The starting design was an antibody Fv against a YebC/PmpR family DNA-binding transcriptional regulator from Carnobacteriaceae, possibly a single domain of it. All structures and binding effects here were predicted by a model, and experiments might show something different.

Target: MEIALLLEITDFQQAVVYSPQTKKDYSVELTADQAELYQSMLESIENDEDVYVHFDKENMQLTYLDSE

Starting design: VH: EVQLVESGGGLVQPGGSLRLSCAASGFTLDGNYMNWVRQAPGKGLEWVGEIFNKYGDETTHYAESVKGRFTISRDDSKNSLYLQMNSLKTEDTAVYYCARELVPTPYPRTDEERKEPWGQGTTVTVSS VL: DIVMTQTPLSLSVTPGQPASISCKSSQSRNPRLSRRLLNWVLQKPGQSPQRLIYEASNRDSGVPDRFSGSGSGTDFTLKISRVEAEDVGVYYCMQTSAPITFGQGTKLEIK

In silico complex, binder last:
Amino acid sequence: MEIALLLEITDFQQAVVYSPQTKKDYSVELTADQAELYQSMLESIENDEDVYVHFDKENMQLTYLDSE
Amino acid sequence: EVQLVESGGGLVQPGGSLRLSCAASGFTLDGNYMNWVRQAPGKGLEWVGEIFNKYGDETTHYAESVKGRFTISRDDSKNSLYLQMNSLKTEDTAVYYCARELVPTPYPRTDEERKEPWGQGTTVTVSS
Amino acid sequence: DIVMTQTPLSLSVTPGQPASISCKSSQSRNPRLSRRLLNWVLQKPGQSPQRLIYEASNRDSGVPDRFSGSGSGTDFTLKISRVEAEDVGVYYCMQTSAPITFGQGTKLEIK
């Protein structure tokens, strides 16, 4: 479990996240509820703000809907 | 005081080898990403390579110009970073710096925690 | 590899006048990420490099507020509102994705 930066959500309901721990981008499938929530969060933040998410690299999923 | 000190530079002939050391003090090397950067006489800064911490499996990356010839390693128990340079070429002549790399995080850091020091450098001269 | 291109490569500035240095990335990354990964480094004559600006726009501790950084995506700028004699040296932009790369450097001199 790690903290990653949410970069974008693609047309196929995948999140692209950046892991500072590996310096790699990962494409992670989202549930419909996650896609709706994270898309809304990305649309509501300012250009100088970021969305951080909890990323489970072993299972390739986001484990929380709320970033800390 | 957060500090890095490089050593092990010297004069070597083409084809030779050298091992550089970088000693950290004021912080533990454990948990940090570390980099080697060099500067040829009268030239700009050139990244040589990096090594991740144990959570990144100590993965290494190298500039194309040194790949296959240079090897970065770390010994967290000795708070030290190393650069093994083999098959040296005249174009490897430079001052070599080690540098700490902090990983992006949402959590605030103090001024001390945010420091990314560079060492004073150690000079490698490769000539016949 | 991402190539960072700085312009100008050399500046000669009268004290008190502004200076501006541009850094352009050869590859686009997500604008938020590109900003997070962009630093400015100063190497004063006879000294080791030192970081001035991290994450494109944040000044390190002790850096005067006459220095400001901006930009995202592929275009970044370092500005000095009023150049002082102590500002002489070579300024590098540095991007910290893998692999890390530097701009060619911009030498700042006083007229």

Numbering runs sequentially along each chain, with no antibody scheme applied. The heavy chain sat over the target's Pro20 to Lys23 stretch, where heavy-chain Glu50 and Glu101 both formed salt bridges with Lys23. Its CDR-H3 also reached target Ile3 and Tyr52. Light-chain CDR-L1 lay against target Leu7 and Tyr18, with arginines pairing with target Asp25 and Asp50. This design was the first reference, and each mutant was built on the best design so far and compared with it.

## Mutant 1: heavy-chain Y33W

In CDR-H1, Tyr33 hydrogen-bonded to the backbone of target Pro20 and Gln21 and rested against Gln21 and Lys23. Tryptophan there was predicted to be neutral, so tyrosine stayed. The larger ring contacted all three residues but made neither hydrogen bond, which suggested an even trade.

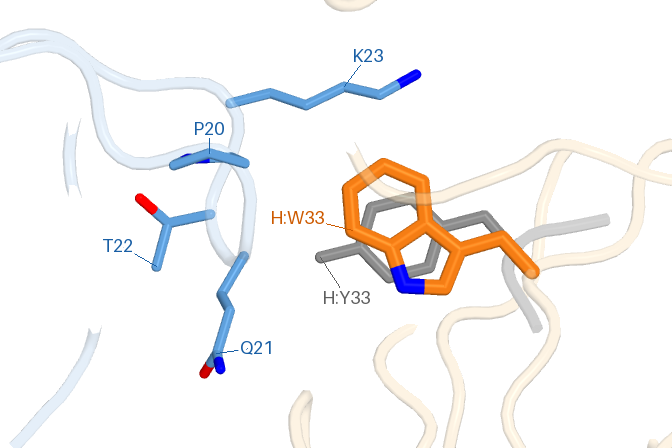
Heavy-chain Y33W, with the old side chain in gray, the new one in orange, and target Pro20, Gln21, Thr22 and Lys23 in blue. Only one of the repeated predictions is pictured each time, with dashes for its possible hydrogen bonds; the text goes by what most predictions agree on, which may be fewer bonds.

## Mutant 2: light-chain N30Q

Asn30, in CDR-L1, touched target Leu7 and hydrogen-bonded to its backbone. Lengthening it to glutamine left predicted stability about the same, and the replacement was dropped. Gln30 kept the packing without the bond, so that bond perhaps contributed little.

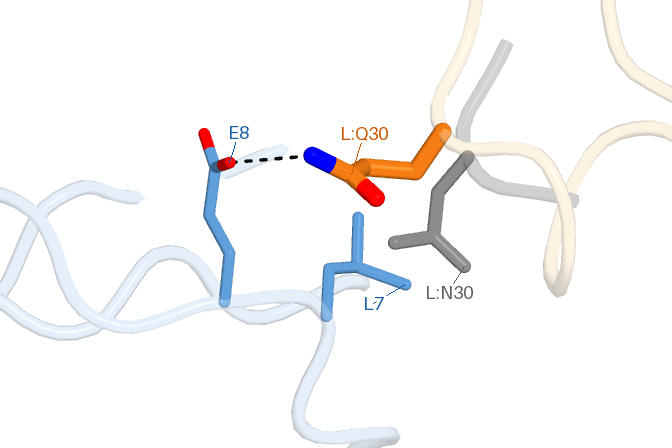
Light-chain N30Q beside target Leu7 and Glu8.

## Mutant 3: light-chain S97Y + I100W

Over in CDR-L3, Ser97 and Ile100 only grazed target Lys23. The pair of aromatics was predicted to be neutral and was not kept. Tyr97 and light-chain Leu37 now leaned on target Tyr18, while Trp100 remained marginal. Extra contact alone was apparently not enough.

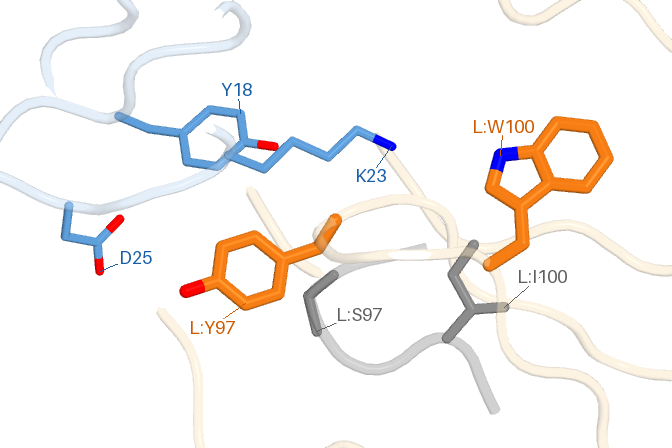
Light-chain S97Y + I100W with target Tyr18, Lys23 and Asp25.

## Mutant 4: light-chain R35K

Arg35 of CDR-L1 hydrogen-bonded to the backbone of target Asn47 and lay against Asp48. The prediction for lysine was neutral, leaving the reference unchanged. Lys35 merely brushed Asn47. Possibly a positive charge near this acidic loop sufficed, or the original contacts mattered little.

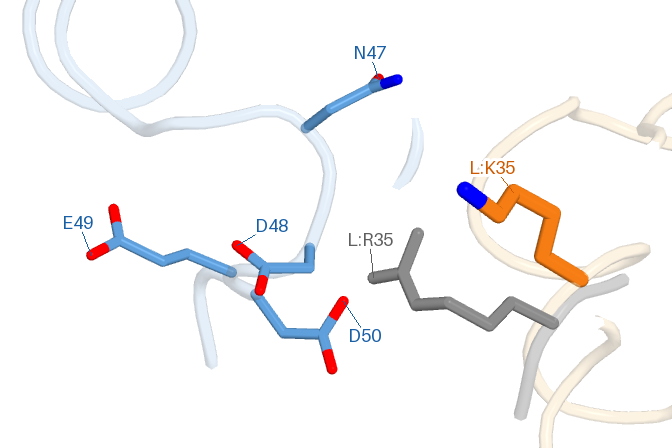
Light-chain R35K near target Asn47, Asp48, Glu49 and Asp50.

## Mutant 5: heavy-chain E112D + light-chain S97W

Heavy-chain Glu112, in CDR-H3, had no lasting contact with the target, and light-chain Ser97 scarcely reached target Lys23. Together the replacements were predicted to stabilize the complex, and this mutant became the reference.

Asp112 also stayed clear of the target, but Trp97 gained a backbone hydrogen bond with target Tyr18, and CDR-L1 contacts shifted around target Leu7 and Ile45. The bulky indole may have positioned its loop for that bond, although neither replacement was tested alone.

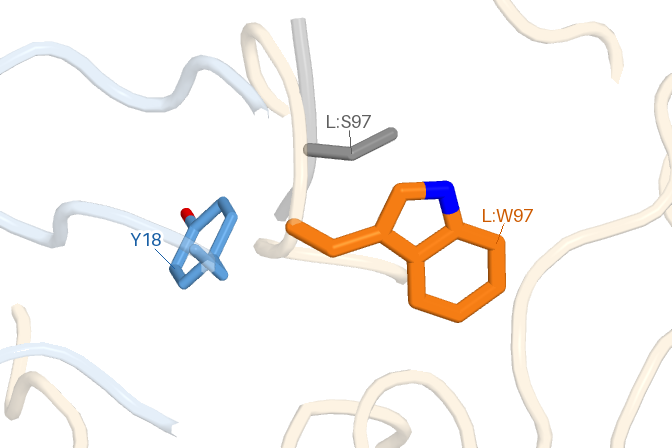
Light-chain S97W next to target Tyr18.

## Mutant 6: heavy-chain K54L

Lys54, in CDR-H2, did not consistently touch the target. Leucine was predicted to be beneficial and was carried forward. It only skimmed target Gln21, while, among other shifts, heavy-chain Pro104 gained contact with target Leu5. Removing a positive charge near the Lys23 region of the target may have helped, but the direct contacts did not explain the gain.

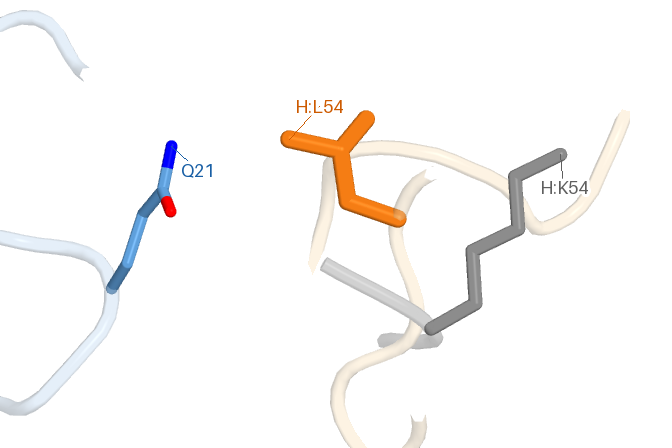
Heavy-chain K54L near target Gln21.

## Mutant 7: light-chain L33K

Leu33 of CDR-L1 nestled against target Leu7 and Tyr18. Lysine was predicted to destabilize the complex and was set aside. It kept both contacts and formed a salt bridge with target Asp25, but light-chain Arg29 lost its own bridge to that residue. The likely cost was placing a charge on a hydrophobic patch merely to exchange Asp25's partner.

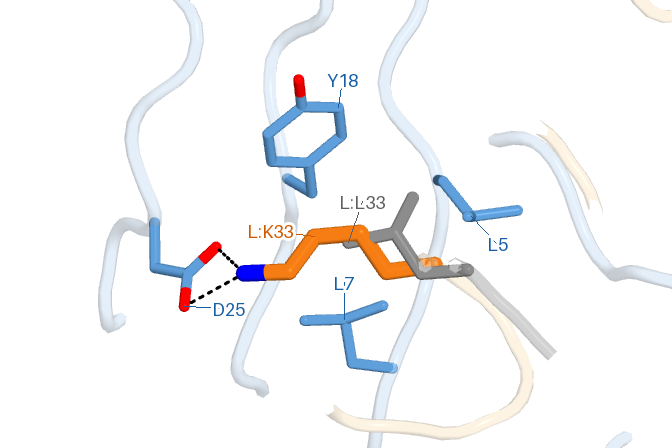
Light-chain L33K among target Leu5, Leu7, Tyr18 and Asp25.

## Mutant 8: heavy-chain Y107R + light-chain A98T

Tyr107 in CDR-H3 rested on target Ile3, and Ala98 in CDR-L3 made a backbone hydrogen bond with target Lys23. This mutant was predicted to be strongly deleterious, so the reference stood.

Arg107 came away from the target, and heavy-chain Pro104 and Pro106 lost target Leu5 and Ile3, respectively. Thr98 touched Lys23 without the hydrogen bond. Lost hydrophobic packing, the missing bond or both could have been responsible.

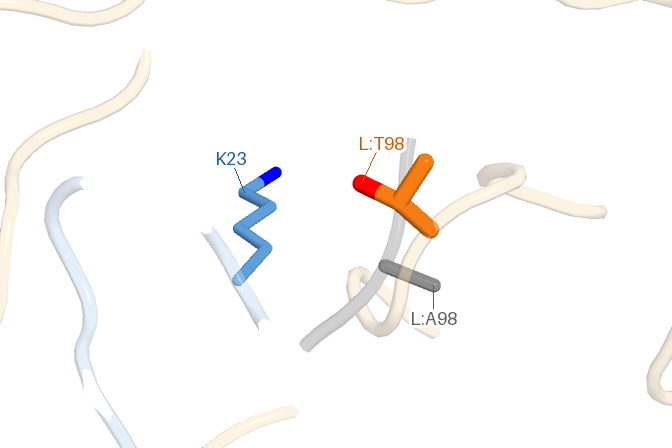
Light-chain A98T beside target Lys23.

## Mutant 9: heavy-chain V103A

Val103, in CDR-H3, sat against target Pro20. Trimming it to alanine had a neutral predicted effect, and valine was retained. Ala103 hardly reached Pro20, while heavy-chain Asp57 replaced heavy-chain Tyr33 as a hydrogen-bond partner of target Gln21. The valine contact seemed dispensable.

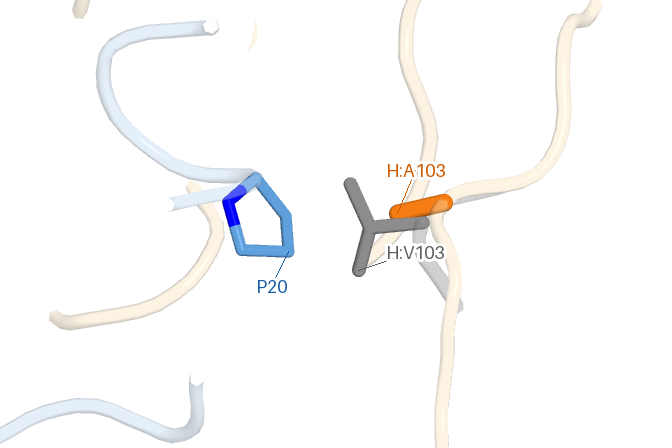
Heavy-chain V103A beside target Pro20.

## Mutant 10: heavy-chain Y33H + light-chain N30S

Heavy-chain Tyr33 still bonded to the target backbone at Pro20 and Gln21 and contacted Lys23, while light-chain Asn30 lay against target Leu7. The combination was predicted to be deleterious and went no further.

His33 preserved both hydrogen bonds, yet heavy-chain Glu50 lost its salt bridge with Lys23, and the shorter Ser30 nearly lost Leu7. Either loss might have accounted for the result.

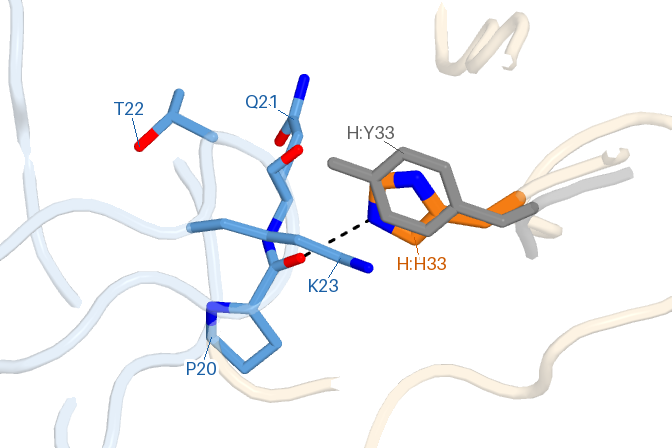
Heavy-chain Y33H with target Pro20 through Lys23.

## Mutant 11: heavy-chain Y33F

This replacement removed the hydroxyl from Tyr33, the residue bonded to the backbone of target Pro20 and Gln21. Predicted stability was essentially unchanged, and so was the reference. Phe33 made neither bond but pressed against target Gln21 and Lys23, suggesting that ring packing could stand in for them.

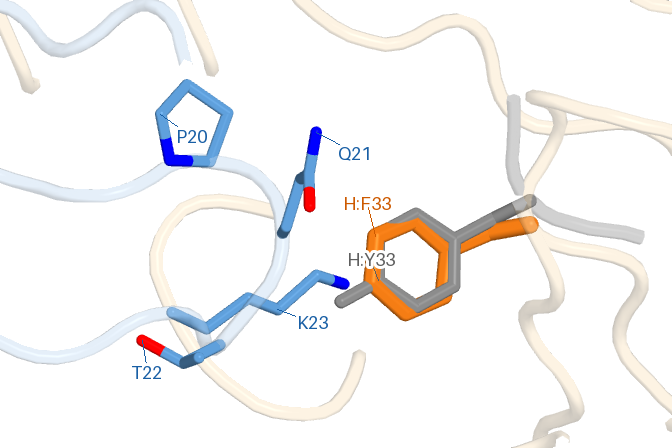
Heavy-chain Y33F alongside target Pro20, Gln21, Thr22 and Lys23.

## Mutant 12: heavy-chain Y33W

Tryptophan was now tried in the updated reference, where Tyr33 had those same backbone bonds and touched target Lys23. This time it was predicted to stabilize the complex, giving a new reference.

Trp33 combined a hydrogen bond to the backbone of target Pro20 with packing against Gln21 and Lys23. Light-chain Arg32 gained a bond to the backbone of target Leu7 and a salt bridge with Asp50, though CDR-L1 lost bonds to target Asn47 and Glu49. The intervening replacements may have let the indole settle differently than in mutant 1.

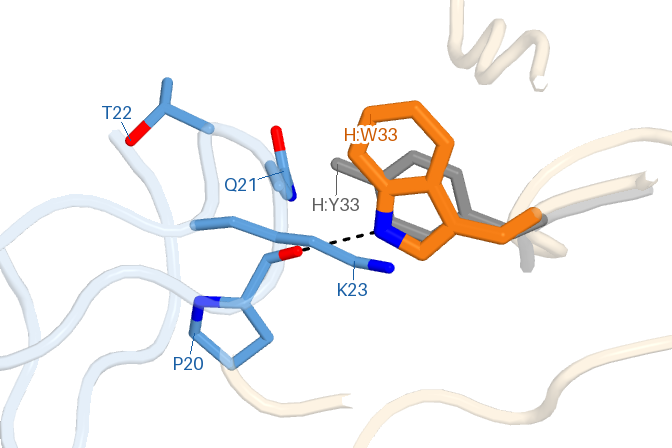
Heavy-chain Y33W with target Pro20 through Lys23.

## Mutant 13: heavy-chain F52Q + light-chain R35L

Phe52 of CDR-H2 leaned on target Gln21, and light-chain Arg35 on target Asp48. A large destabilization was predicted, and both replacements were discarded.

Gln52 exchanged packing for a hydrogen bond to the Gln21 backbone, heavy-chain Trp33 lost its bond to target Pro20, and Leu35 disengaged. Since lysine had been tolerated at light-chain position 35, the lost charge was one plausible cause, and the lost aromatic ring was another.

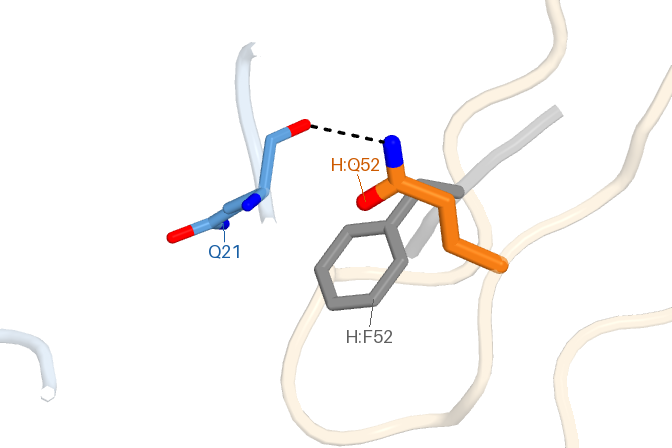
Heavy-chain F52Q next to target Gln21.

## Mutant 14: heavy-chain W33E + light-chain T96E

Heavy-chain Trp33 engaged target Pro20, Gln21 and Lys23, whereas Thr96 in CDR-L3 only brushed target Tyr18 and Lys23. The two glutamates were predicted to be severely deleterious, and the reference held.

Glu33 formed a salt bridge with Lys23 but gave up the ring's contacts, and Glu96 stayed peripheral. With two glutamates already serving that lysine, further acids probably crowded like charges together.

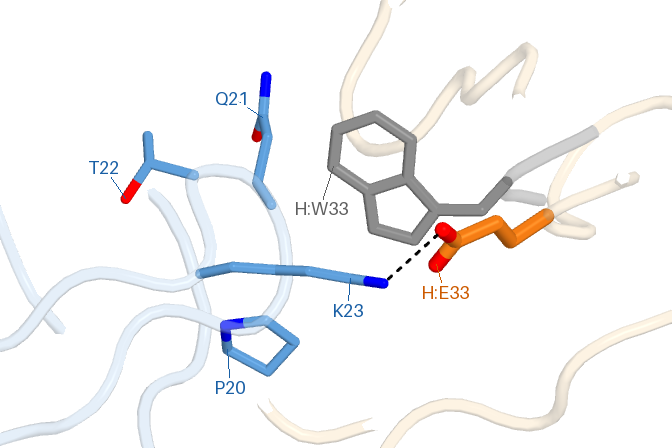
Heavy-chain W33E near target Pro20, Gln21, Thr22 and Lys23.

## Mutant 15: heavy-chain W33Y + light-chain W97S

Here both tryptophans returned to their starting residues. Heavy-chain Trp33 had been hydrogen-bonded to target Pro20, and light-chain Trp97 to target Tyr18. The reversal was predicted to destabilize the complex and was not adopted.

Tyr33 bonded to the backbone of target Gln21 instead, Ser97 lost the Tyr18 bond, and light-chain Leu37 slipped off Tyr18. This supported a contribution from the tryptophans without separating their shares.

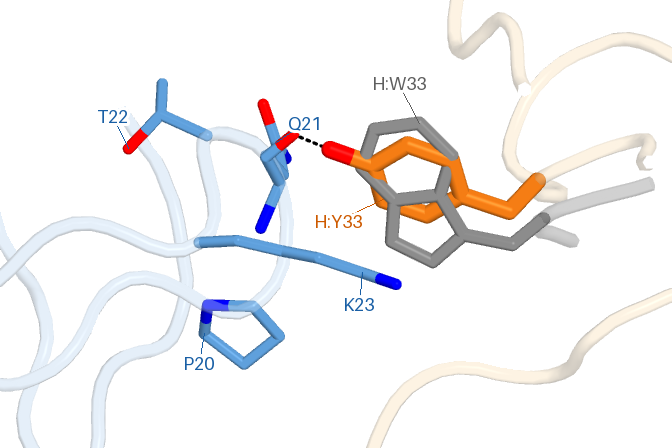
Heavy-chain W33Y beside target Pro20 through Lys23.

## The final design

The best design was mutant 12, carrying heavy-chain Y33W + K54L + E112D and light-chain S97W. Its complex was predicted to be far more stable than the starting one, with a confidently modelled interface.

Final design: VH: EVQLVESGGGLVQPGGSLRLSCAASGFTLDGNWMNWVRQAPGKGLEWVGEIFNLYGDETTHYAESVKGRFTISRDDSKNSLYLQMNSLKTEDTAVYYCARELVPTPYPRTDDERKEPWGQGTTVTVSS VL: DIVMTQTPLSLSVTPGQPASISCKSSQSRNPRLSRRLLNWVLQKPGQSPQRLIYEASNRDSGVPDRFSGSGSGTDFTLKISRVEAEDVGVYYCMQTWAPITFGQGTKLEIK

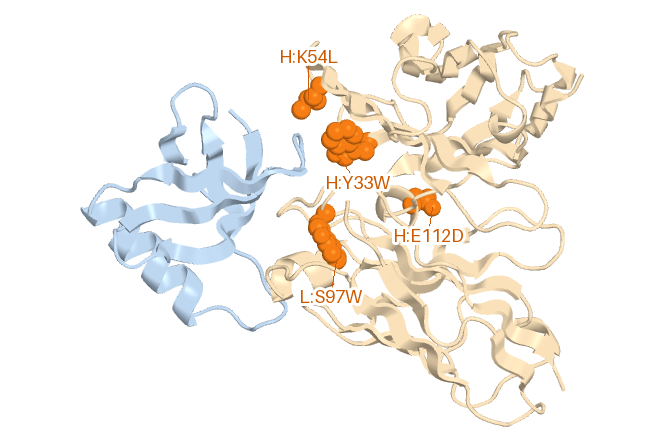
The whole final complex, with the target in pale blue, the binder in pale orange, and side chains that differ from the start as orange spheres.

So what did this target want? Around target Lys23, the predictions favored acids at heavy-chain positions 50 and 101, a backbone hydrogen bond from light-chain Ala98, and a large aromatic at heavy-chain position 33, ultimately tryptophan. The favored design also placed heavy-chain Phe52 against target Gln21, with Leu54 nearby, and CDR-H3 prolines over target Ile3, Leu5 and Tyr52.

On the light chain, the predictions favored hydrophobic Leu33 against target Leu7 and Tyr18, Trp97 beside Tyr18, and positive CDR-L1 side chains facing target Asp25, Asp48 and Asp50. They disfavored lysine on that hydrophobic patch. With less certainty, because the replacements came in pairs, they also argued against adding acids around target Lys23, removing the charge at light-chain position 35, or giving up the aromatic rings at heavy-chain positions 33, 52 and 107.